Biochemist: What is the target, and where does the binder sit?

Structural biologist: It is a ribbon-helix-helix domain-containing protein from Rhodospirillales, possibly just one domain of it. The site is mostly helical, with an acidic stretch beside a hydrophobic patch, bordered by loops and a strand. All structures and binding changes here are computed rather than measured.

Biochemist: The target sequence is: MLKIVCGEKPLSHRFQNIQSRLQSRNVTICGHRTSLRLEGDVWSALEEICIRENKSVHAVCELIEERRVGSSRTAAVRAYILTYFRAAASESGHVQAGHGSMKQVKNQAPASDQTCVNTEIRVNL

The starting binder, a nanobody numbered sequentially along its chain, is: EVQLVESGGGVVQPGGSLRLSCVASRITISDLAMAWYRQTPGNQRDWLATILSNGRKRYADSVKGRFTVSRDNAKNTVYLQMNSLRPEDTALYYCRDMQYDYWGQGTLVTVSS

This is the structural model for those sequences.
Amino acid sequence: MLKIVCGEKPLSHRFQNIQSRLQSRNVTICGHRTSLRLEGDVWSALEEICIRENKSVHAVCELIEERRVGSSRTAAVRAYILTYFRAAASESGHVQAGHGSMKQVKNQAPASDQTCVNTEIRVNL
Amino acid sequence: EVQLVESGGGVVQPGGSLRLSCVASRITISDLAMAWYRQTPGNQRDWLATILSNGRKRYADSVKGRFTVSRDNAKNTVYLQMNSLRPEDTALYYCRDMQYDYWGQGTLVTVSS
Repeated sequence: MLKIVCGEKPLSHRFQNIQSRLQSRNVTICGHRTSLRLEGDVWSALEEICIRENKSVHAVCELIEERRVGSSRTAAVRAYILTYFRAAASESGHVQAGHGSMKQVKNQAPASDQTCVNTEIRVNL
Repeated sequence: EVQLVESGGGVVQPGGSLRLSCVASRITISDLAMAWYRQTPGNQRDWLATILSNGRKRYADSVKGRFTVSRDNAKNTVYLQMNSLRPEDTALYYCRDMQYDYWGQGTLVTVSS
């Protein structure tokens, strides 16, 4: 997240509030309870996959476990989530999200546009 | 043991509104993704709306703008506010816990004149 300014509206709104603190939850994999520590927005991304696939978090974690080779469970889950959403990425999607326009906002006039509010709703619309 | 109990279904005219409730017992839902589905006879359950564990909301295109999901942590309850109801919204409505895969028994919504 850029730490400087809420002055240049389109760019600052693209760095949304990210829930990056680790959160532990228990999951059941093949009948065995284990604990995963994932960032809050990583949990939410996994939940979105669960919606699309019509499966529980436990069921998706089990499918990921079946394919895990040489990494920790949390690493495998993060990699799966990244790959899942990247497979759906398109050039028009990048354009709609404003990708390719990161700029410093220091040269903006000293207007007090302090609209660094939560833009998560805007992304969901 | 763990129970999700839906209520608030009923008969309503087209254009009307209903609010469904899903009360959870023996499971705390405040940090869970909770979802609403509906089912018509002979068909699969269709996903409608989810409130994610971080509070963000997602909607199927068929209900976006008409339905709103929300959560009351003090009552351990998830709601589905349904506005501008149509005859095709007639269905059995279920809530689902996306973490542990518990389902409620469903509440019937009928939209007819």

We compare each candidate with the template, the best design so far. Does Q to D at position 99 damage the interface?

Structural biologist: Yes, predicted binding suffers badly. In CDR3, Q99 hydrogen-bonds to target R25 and the N26 backbone and rests against V57. With aspartate, no reliable pose emerges, perhaps because it is shorter and brings negative charge near target E47.

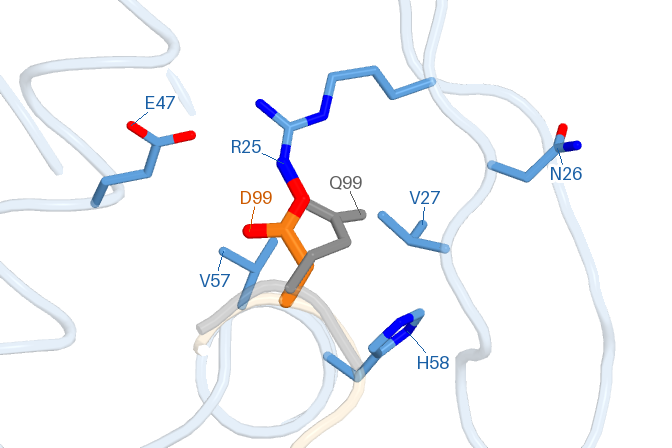
Q to D at position 99 near target R25, N26, E47 and V57, with the old side chain gray, the new one orange and target residues blue. Dashes in these pictures mark polar contacts in a single prediction; the discussion ignores those that don't recur across predictions.

Biochemist: Does Y to L at position 100 improve binding, or is it a liability?

Structural biologist: Neither; it is predicted to be neutral. Both side chains lie against target H58, so this CDR3 contact apparently needs no aromatic ring.

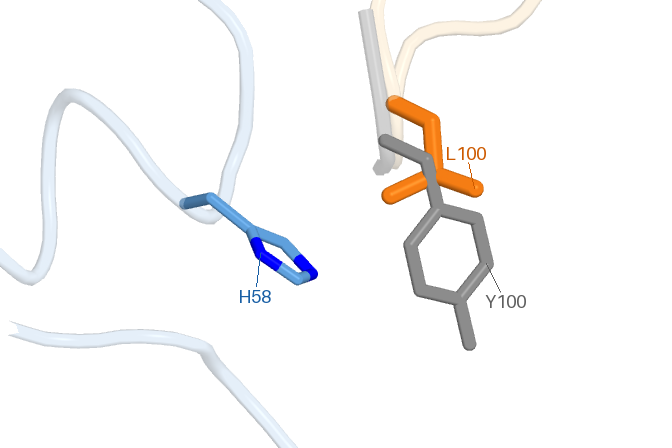
Y to L at position 100, beside target H58.

Biochemist: With M to L at position 98, is binding stronger or weaker?

Structural biologist: About equal, as modelled. M98 in CDR3 covers target C50 and I51. Leucine gives up C50 but keeps I51 and the backbone hydrogen bond to V57, which seems sufficient.

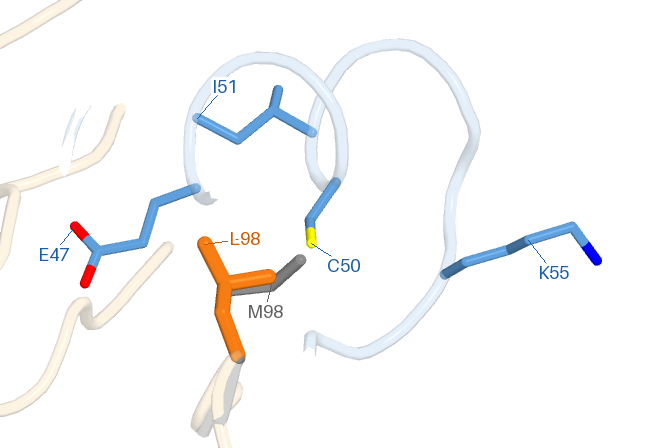
M to L at position 98, near target C50 and I51.

Biochemist: Would L to I at position 52 tighten or loosen the grip?

Structural biologist: Loosen it, the prediction says. This CDR2 side chain shifts from target E47 and E48 to S44 and E47. Binder Y37 gains a hydrogen bond to target N54, but binder N54 and R56 both lose their bonds to target D41. Branching nearer the backbone may displace the loop.

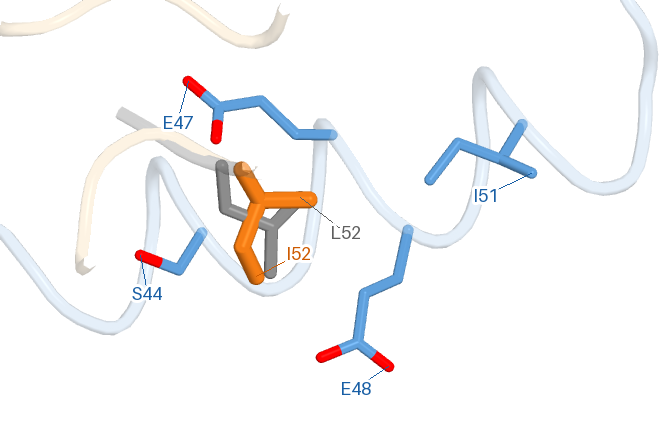
L to I at position 52, near target S44, E47 and E48.

Biochemist: What's the verdict on S to D at position 53?

Structural biologist: Very unfavorable: much weaker predicted binding. S53 in CDR2 hydrogen-bonds to target R25 and E47, and the aspartate candidate has no dependable pose. A carboxylate probably repels E47, where the hydroxyl could donate a bond.

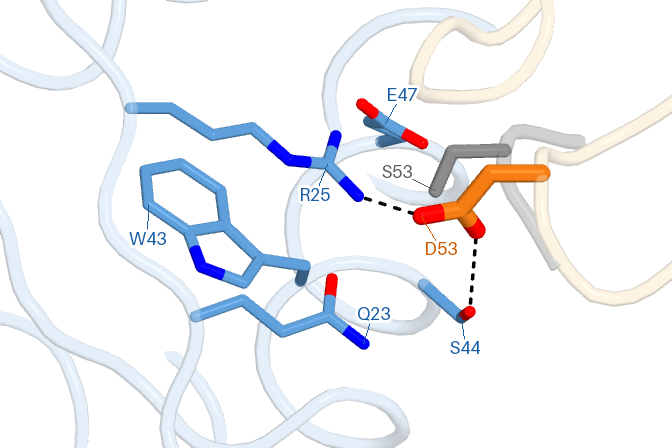
S to D at position 53, near target R25, S44 and E47.

Biochemist: Does A to K at position 33 harm the interface?

Structural biologist: Yes, severely, according to the prediction. A33 in CDR1 sits against target E47. Lysine might seem a natural partner for that acid, but no convincing complex forms, which suggests there is little room beyond a methyl group.

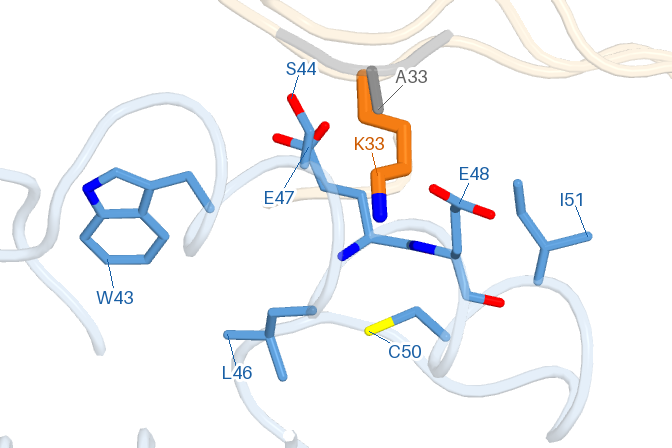
A to K at position 33, laid onto the earlier design's pose near target E47, E48 and I51.

Biochemist: Is S to L at position 53 an improvement or a liability?

Structural biologist: A major predicted liability, leaving the pose uncertain. Leucine cannot make serine's side-chain hydrogen bonds to target R25 and E47, and it probably crowds this polar spot.

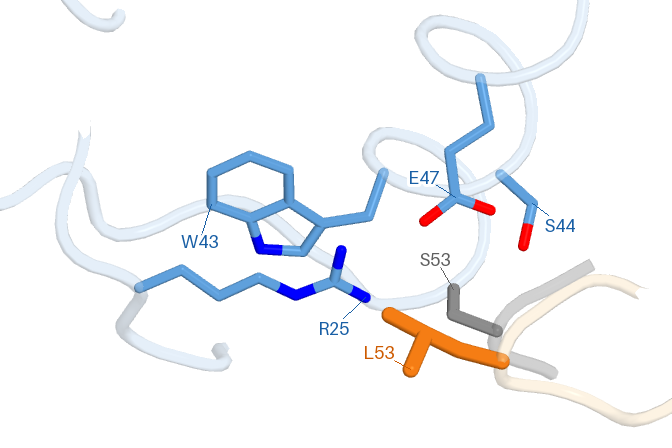
S to L at position 53, laid onto the earlier design's pose near target R25, W43 and E47.

Biochemist: Stronger or weaker for L to K at position 52?

Structural biologist: Much weaker, as computed. Leucine lies against target E47 and E48, yet lysine finds no settled pose despite its complementary charge. Together with the isoleucine result, this suggests leucine's shape is what fits.

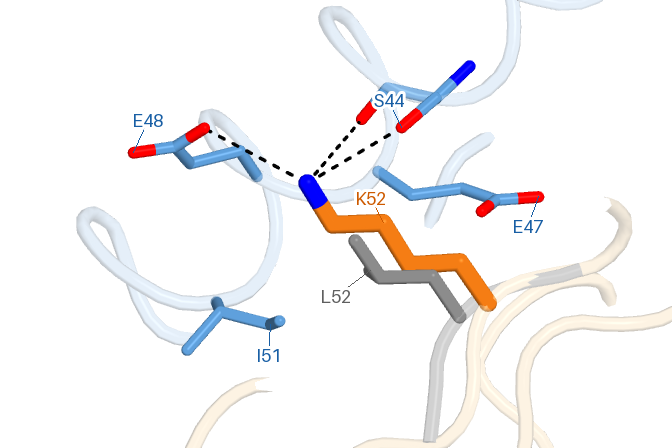
L to K at position 52, near target E47, E48 and I51.

Biochemist: Does D to Y at position 101 tighten or loosen the hold?

Structural biologist: It is expected to loosen it. D101 in CDR3 touches target S56. Tyrosine keeps that contact and adds packing and hydrogen bonds with target N54 and K55. However, binder M98 loses target C50 and its backbone bond to V57, so the new contacts may cost more valuable ones.

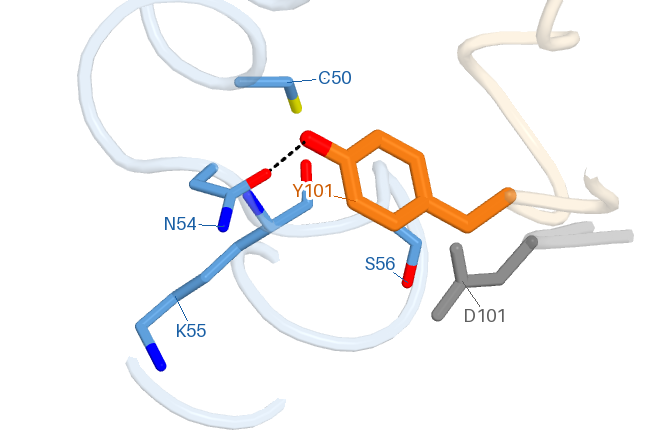
D to Y at position 101, near target N54, K55 and S56.

Biochemist: How do you judge S to N at position 53?

Structural biologist: Unfavorable: weaker predicted binding. Asparagine keeps the backbone bond to target E47, but trades serine's side-chain bonds to R25 and E47 for bonds to S44 and the G40 backbone. Polarity alone seems insufficient; serine's small size probably matters too.

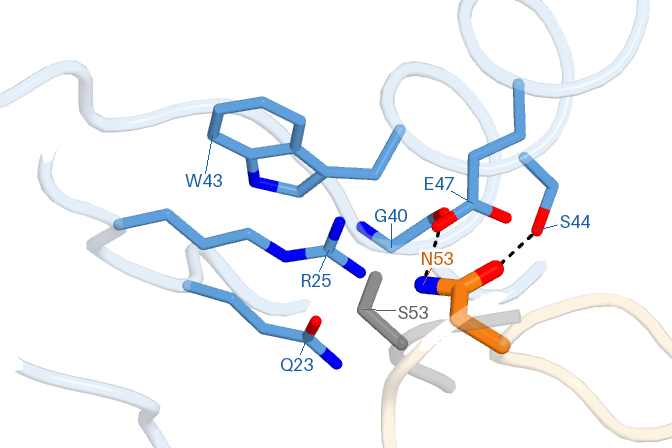
S to N at position 53, near target R25, G40, S44 and E47.

Biochemist: Is M to R at position 98 damaging?

Structural biologist: Yes, predicted binding drops sharply, and no trustworthy pose remains. The replacement puts a charge where methionine covers target C50 and I51. Since leucine is tolerated, this position appears to need a nonpolar side chain.

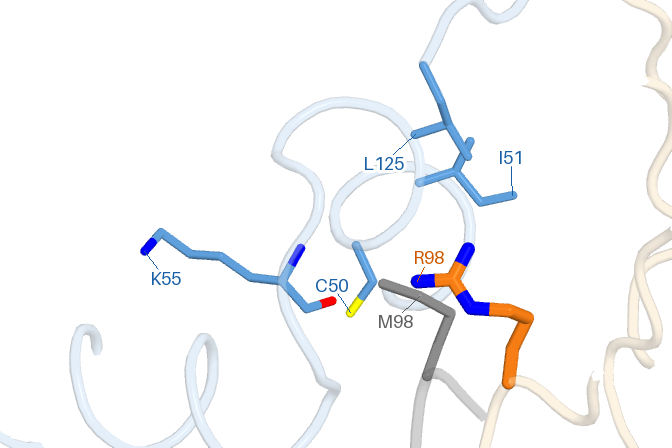
M to R at position 98, near target C50, I51 and K55.

Biochemist: Does R to A at position 96 help or hurt?

Structural biologist: It hurts modelled binding. R96 in CDR3 hydrogen-bonds to target N54, whereas alanine makes no lasting contact. Binder Y100 also leaves target H58, so the arginine may help position the loop.

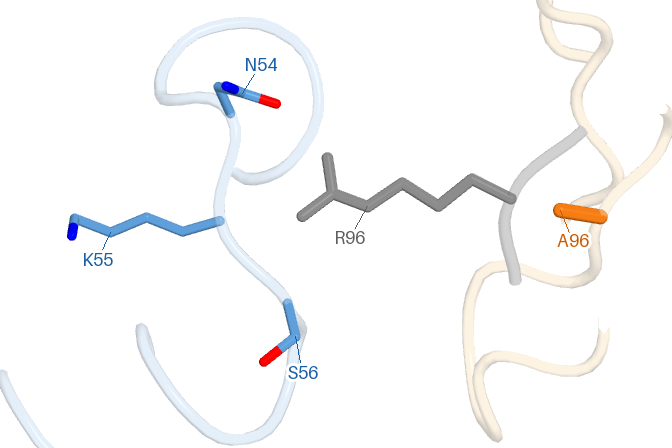
R to A at position 96, near target N54, K55 and S56.

Biochemist: Is binding stronger or weaker with Y to D at position 100?

Structural biologist: Stronger, by prediction. Aspartate still lies against target H58 and adds a hydrogen bond to it. Tyrosine and leucine only pack there, so that bond plausibly explains the gain. This candidate becomes the template.

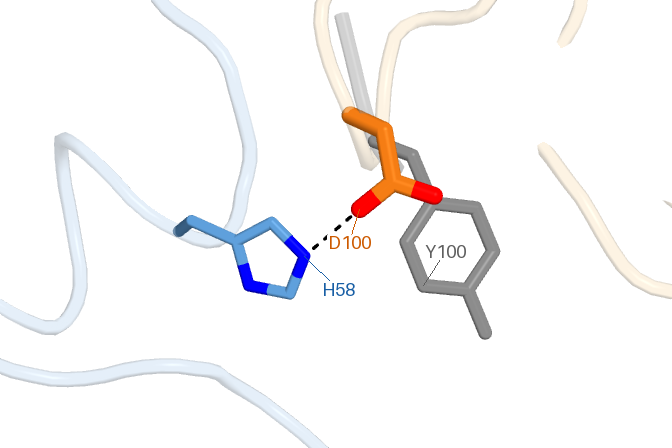
Y to D at position 100, next to target H58.

Biochemist: Would T to Y at position 50 tighten or loosen the grip?

Structural biologist: Neither, as modelled. T50 in CDR2 touches target I51, and tyrosine reaches E48 as well. The ring fits, but its extra contact brings no evident benefit, so threonine stays.

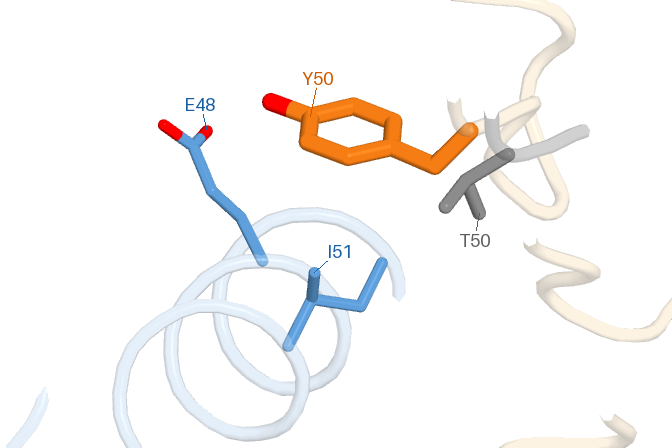
T to Y at position 50, near target E48 and I51.

Biochemist: What's the verdict on Q to L at position 99?

Structural biologist: Unfavorable: predicted binding weakens. In the current template, Q99 bonds to the target N26 backbone and leans on H58. Leucine instead rests on V57, with a backbone bond to H58. Its side chain cannot hydrogen-bond, which may be the cost.

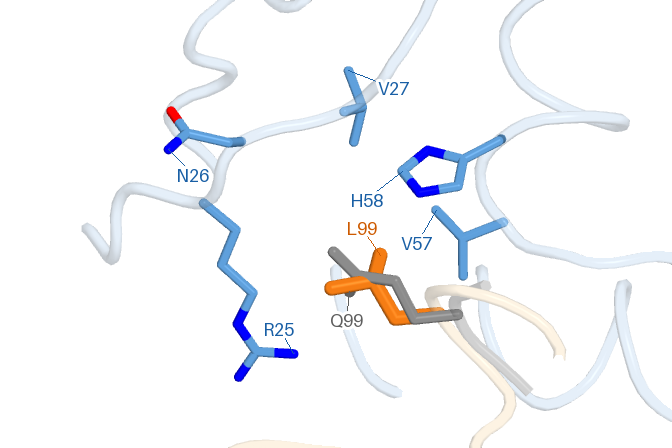
Q to L at position 99, near target N26, V57 and H58.

Biochemist: Does Q to Y at position 99 damage the interface?

Structural biologist: No, it is predicted to benefit binding. Tyrosine gives up the bond to target N26, but packs against R25, E47 and V57 and hydrogen-bonds to E47. It combines a broad surface with a long-reaching donor, which aspartate and leucine lack. Y99 joins D100 in the template.

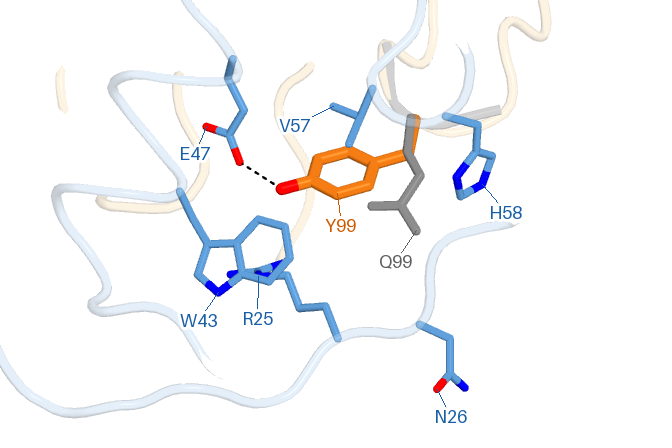
Q to Y at position 99, near target R25, W43, E47 and V57.

Biochemist: Is D to A at position 101 a gain or a liability?

Structural biologist: A predicted liability, although alanine still touches target S56. Binder Y99 gains a backbone bond to target V57 but loses its packing on E47. Both replacements at 101 disturb other CDR3 contacts, so aspartate may support the loop's shape.

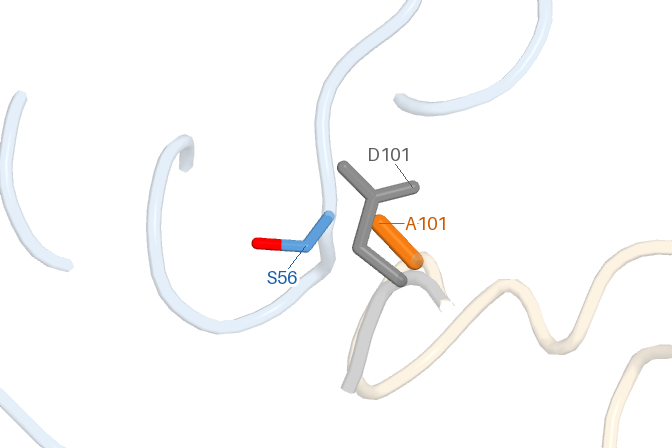
D to A at position 101, beside target S56.

Biochemist: Stronger or weaker with N to R at position 54?

Structural biologist: Far weaker in the prediction. Binder N54, in CDR2, hydrogen-bonds to target D41 and S44, while its backbone bonds to Q19 and S44. Arginine yields no credible pose; it is probably too long for this network, even with an acid nearby.

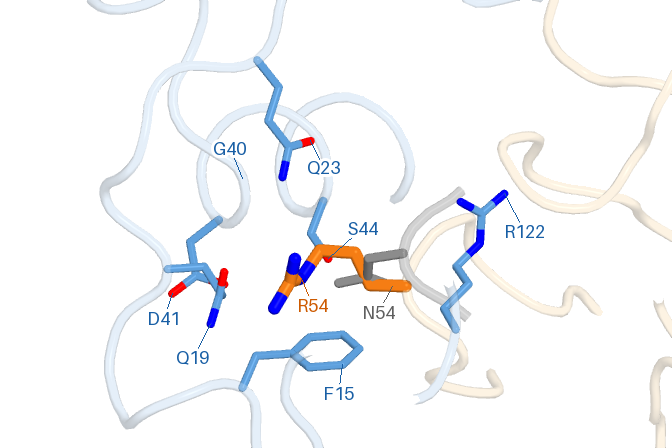
N to R at position 54, near target Q19, D41 and S44.

Biochemist: Does T to V at position 50 tighten or loosen the hold?

Structural biologist: It tightens the modelled hold, and V50 enters the template. Valine swaps a hydroxyl for a methyl, which may suit target I51 better. The contacts alone don't explain the gain: both residues touch I51, while binder S53 and the binder N54 backbone lose hydrogen bonds to target S44.

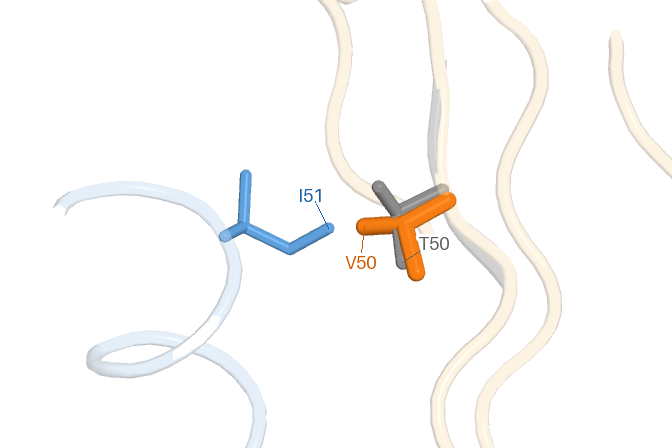
T to V at position 50, beside target I51.

Biochemist: Which design is best overall?

Structural biologist: The one carrying T to V at position 50, Q to Y at position 99 and Y to D at position 100. Its interface is confidently modelled, and its predicted binding is far better than the starting design's. Its sequence is: EVQLVESGGGVVQPGGSLRLSCVASRITISDLAMAWYRQTPGNQRDWLAVILSNGRKRYADSVKGRFTVSRDNAKNTVYLQMNSLRPEDTALYYCRDMYDDYWGQGTLVTVSS

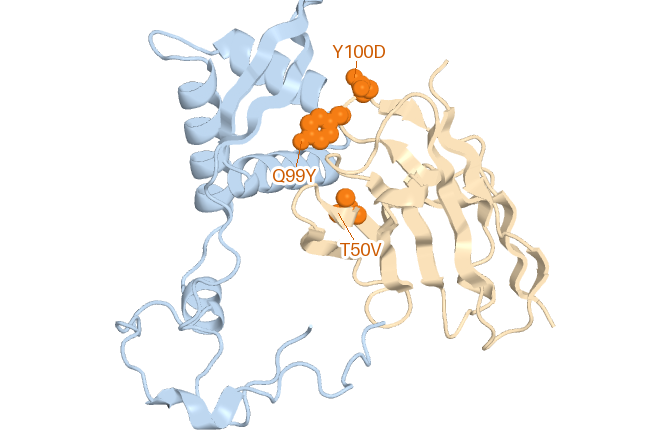
The whole final complex, with the target pale blue, the binder pale orange and side chains that differ from the start as orange spheres.

Biochemist: What does this target want from a binder?

Structural biologist: The predictions favor nonpolar cover for target C50 and I51: methionine or leucine at binder position 98, and valine at 50 alongside framework W47. They favor tyrosine at 99, contacting target R25, W43, E47 and V57, and aspartate at 100, hydrogen-bonding to target H58. Binder R96 and D101 are worth keeping, apparently to support CDR3.

Along the target's acidic stretch, close fit seems to count most: binder A33 and S53 against target E47, L52 against S44 and E48, and binder N54 bonding to D41 and S44. Binder R58 supplies a salt bridge to target E48.

The predictions argue against long, positively charged side chains at binder positions 33, 52, 54 and 98, aspartate or leucine at 99, and enlarging the serine at 53. Neither an opposite charge nor an extra contact is expected to pay if it disturbs the existing fit.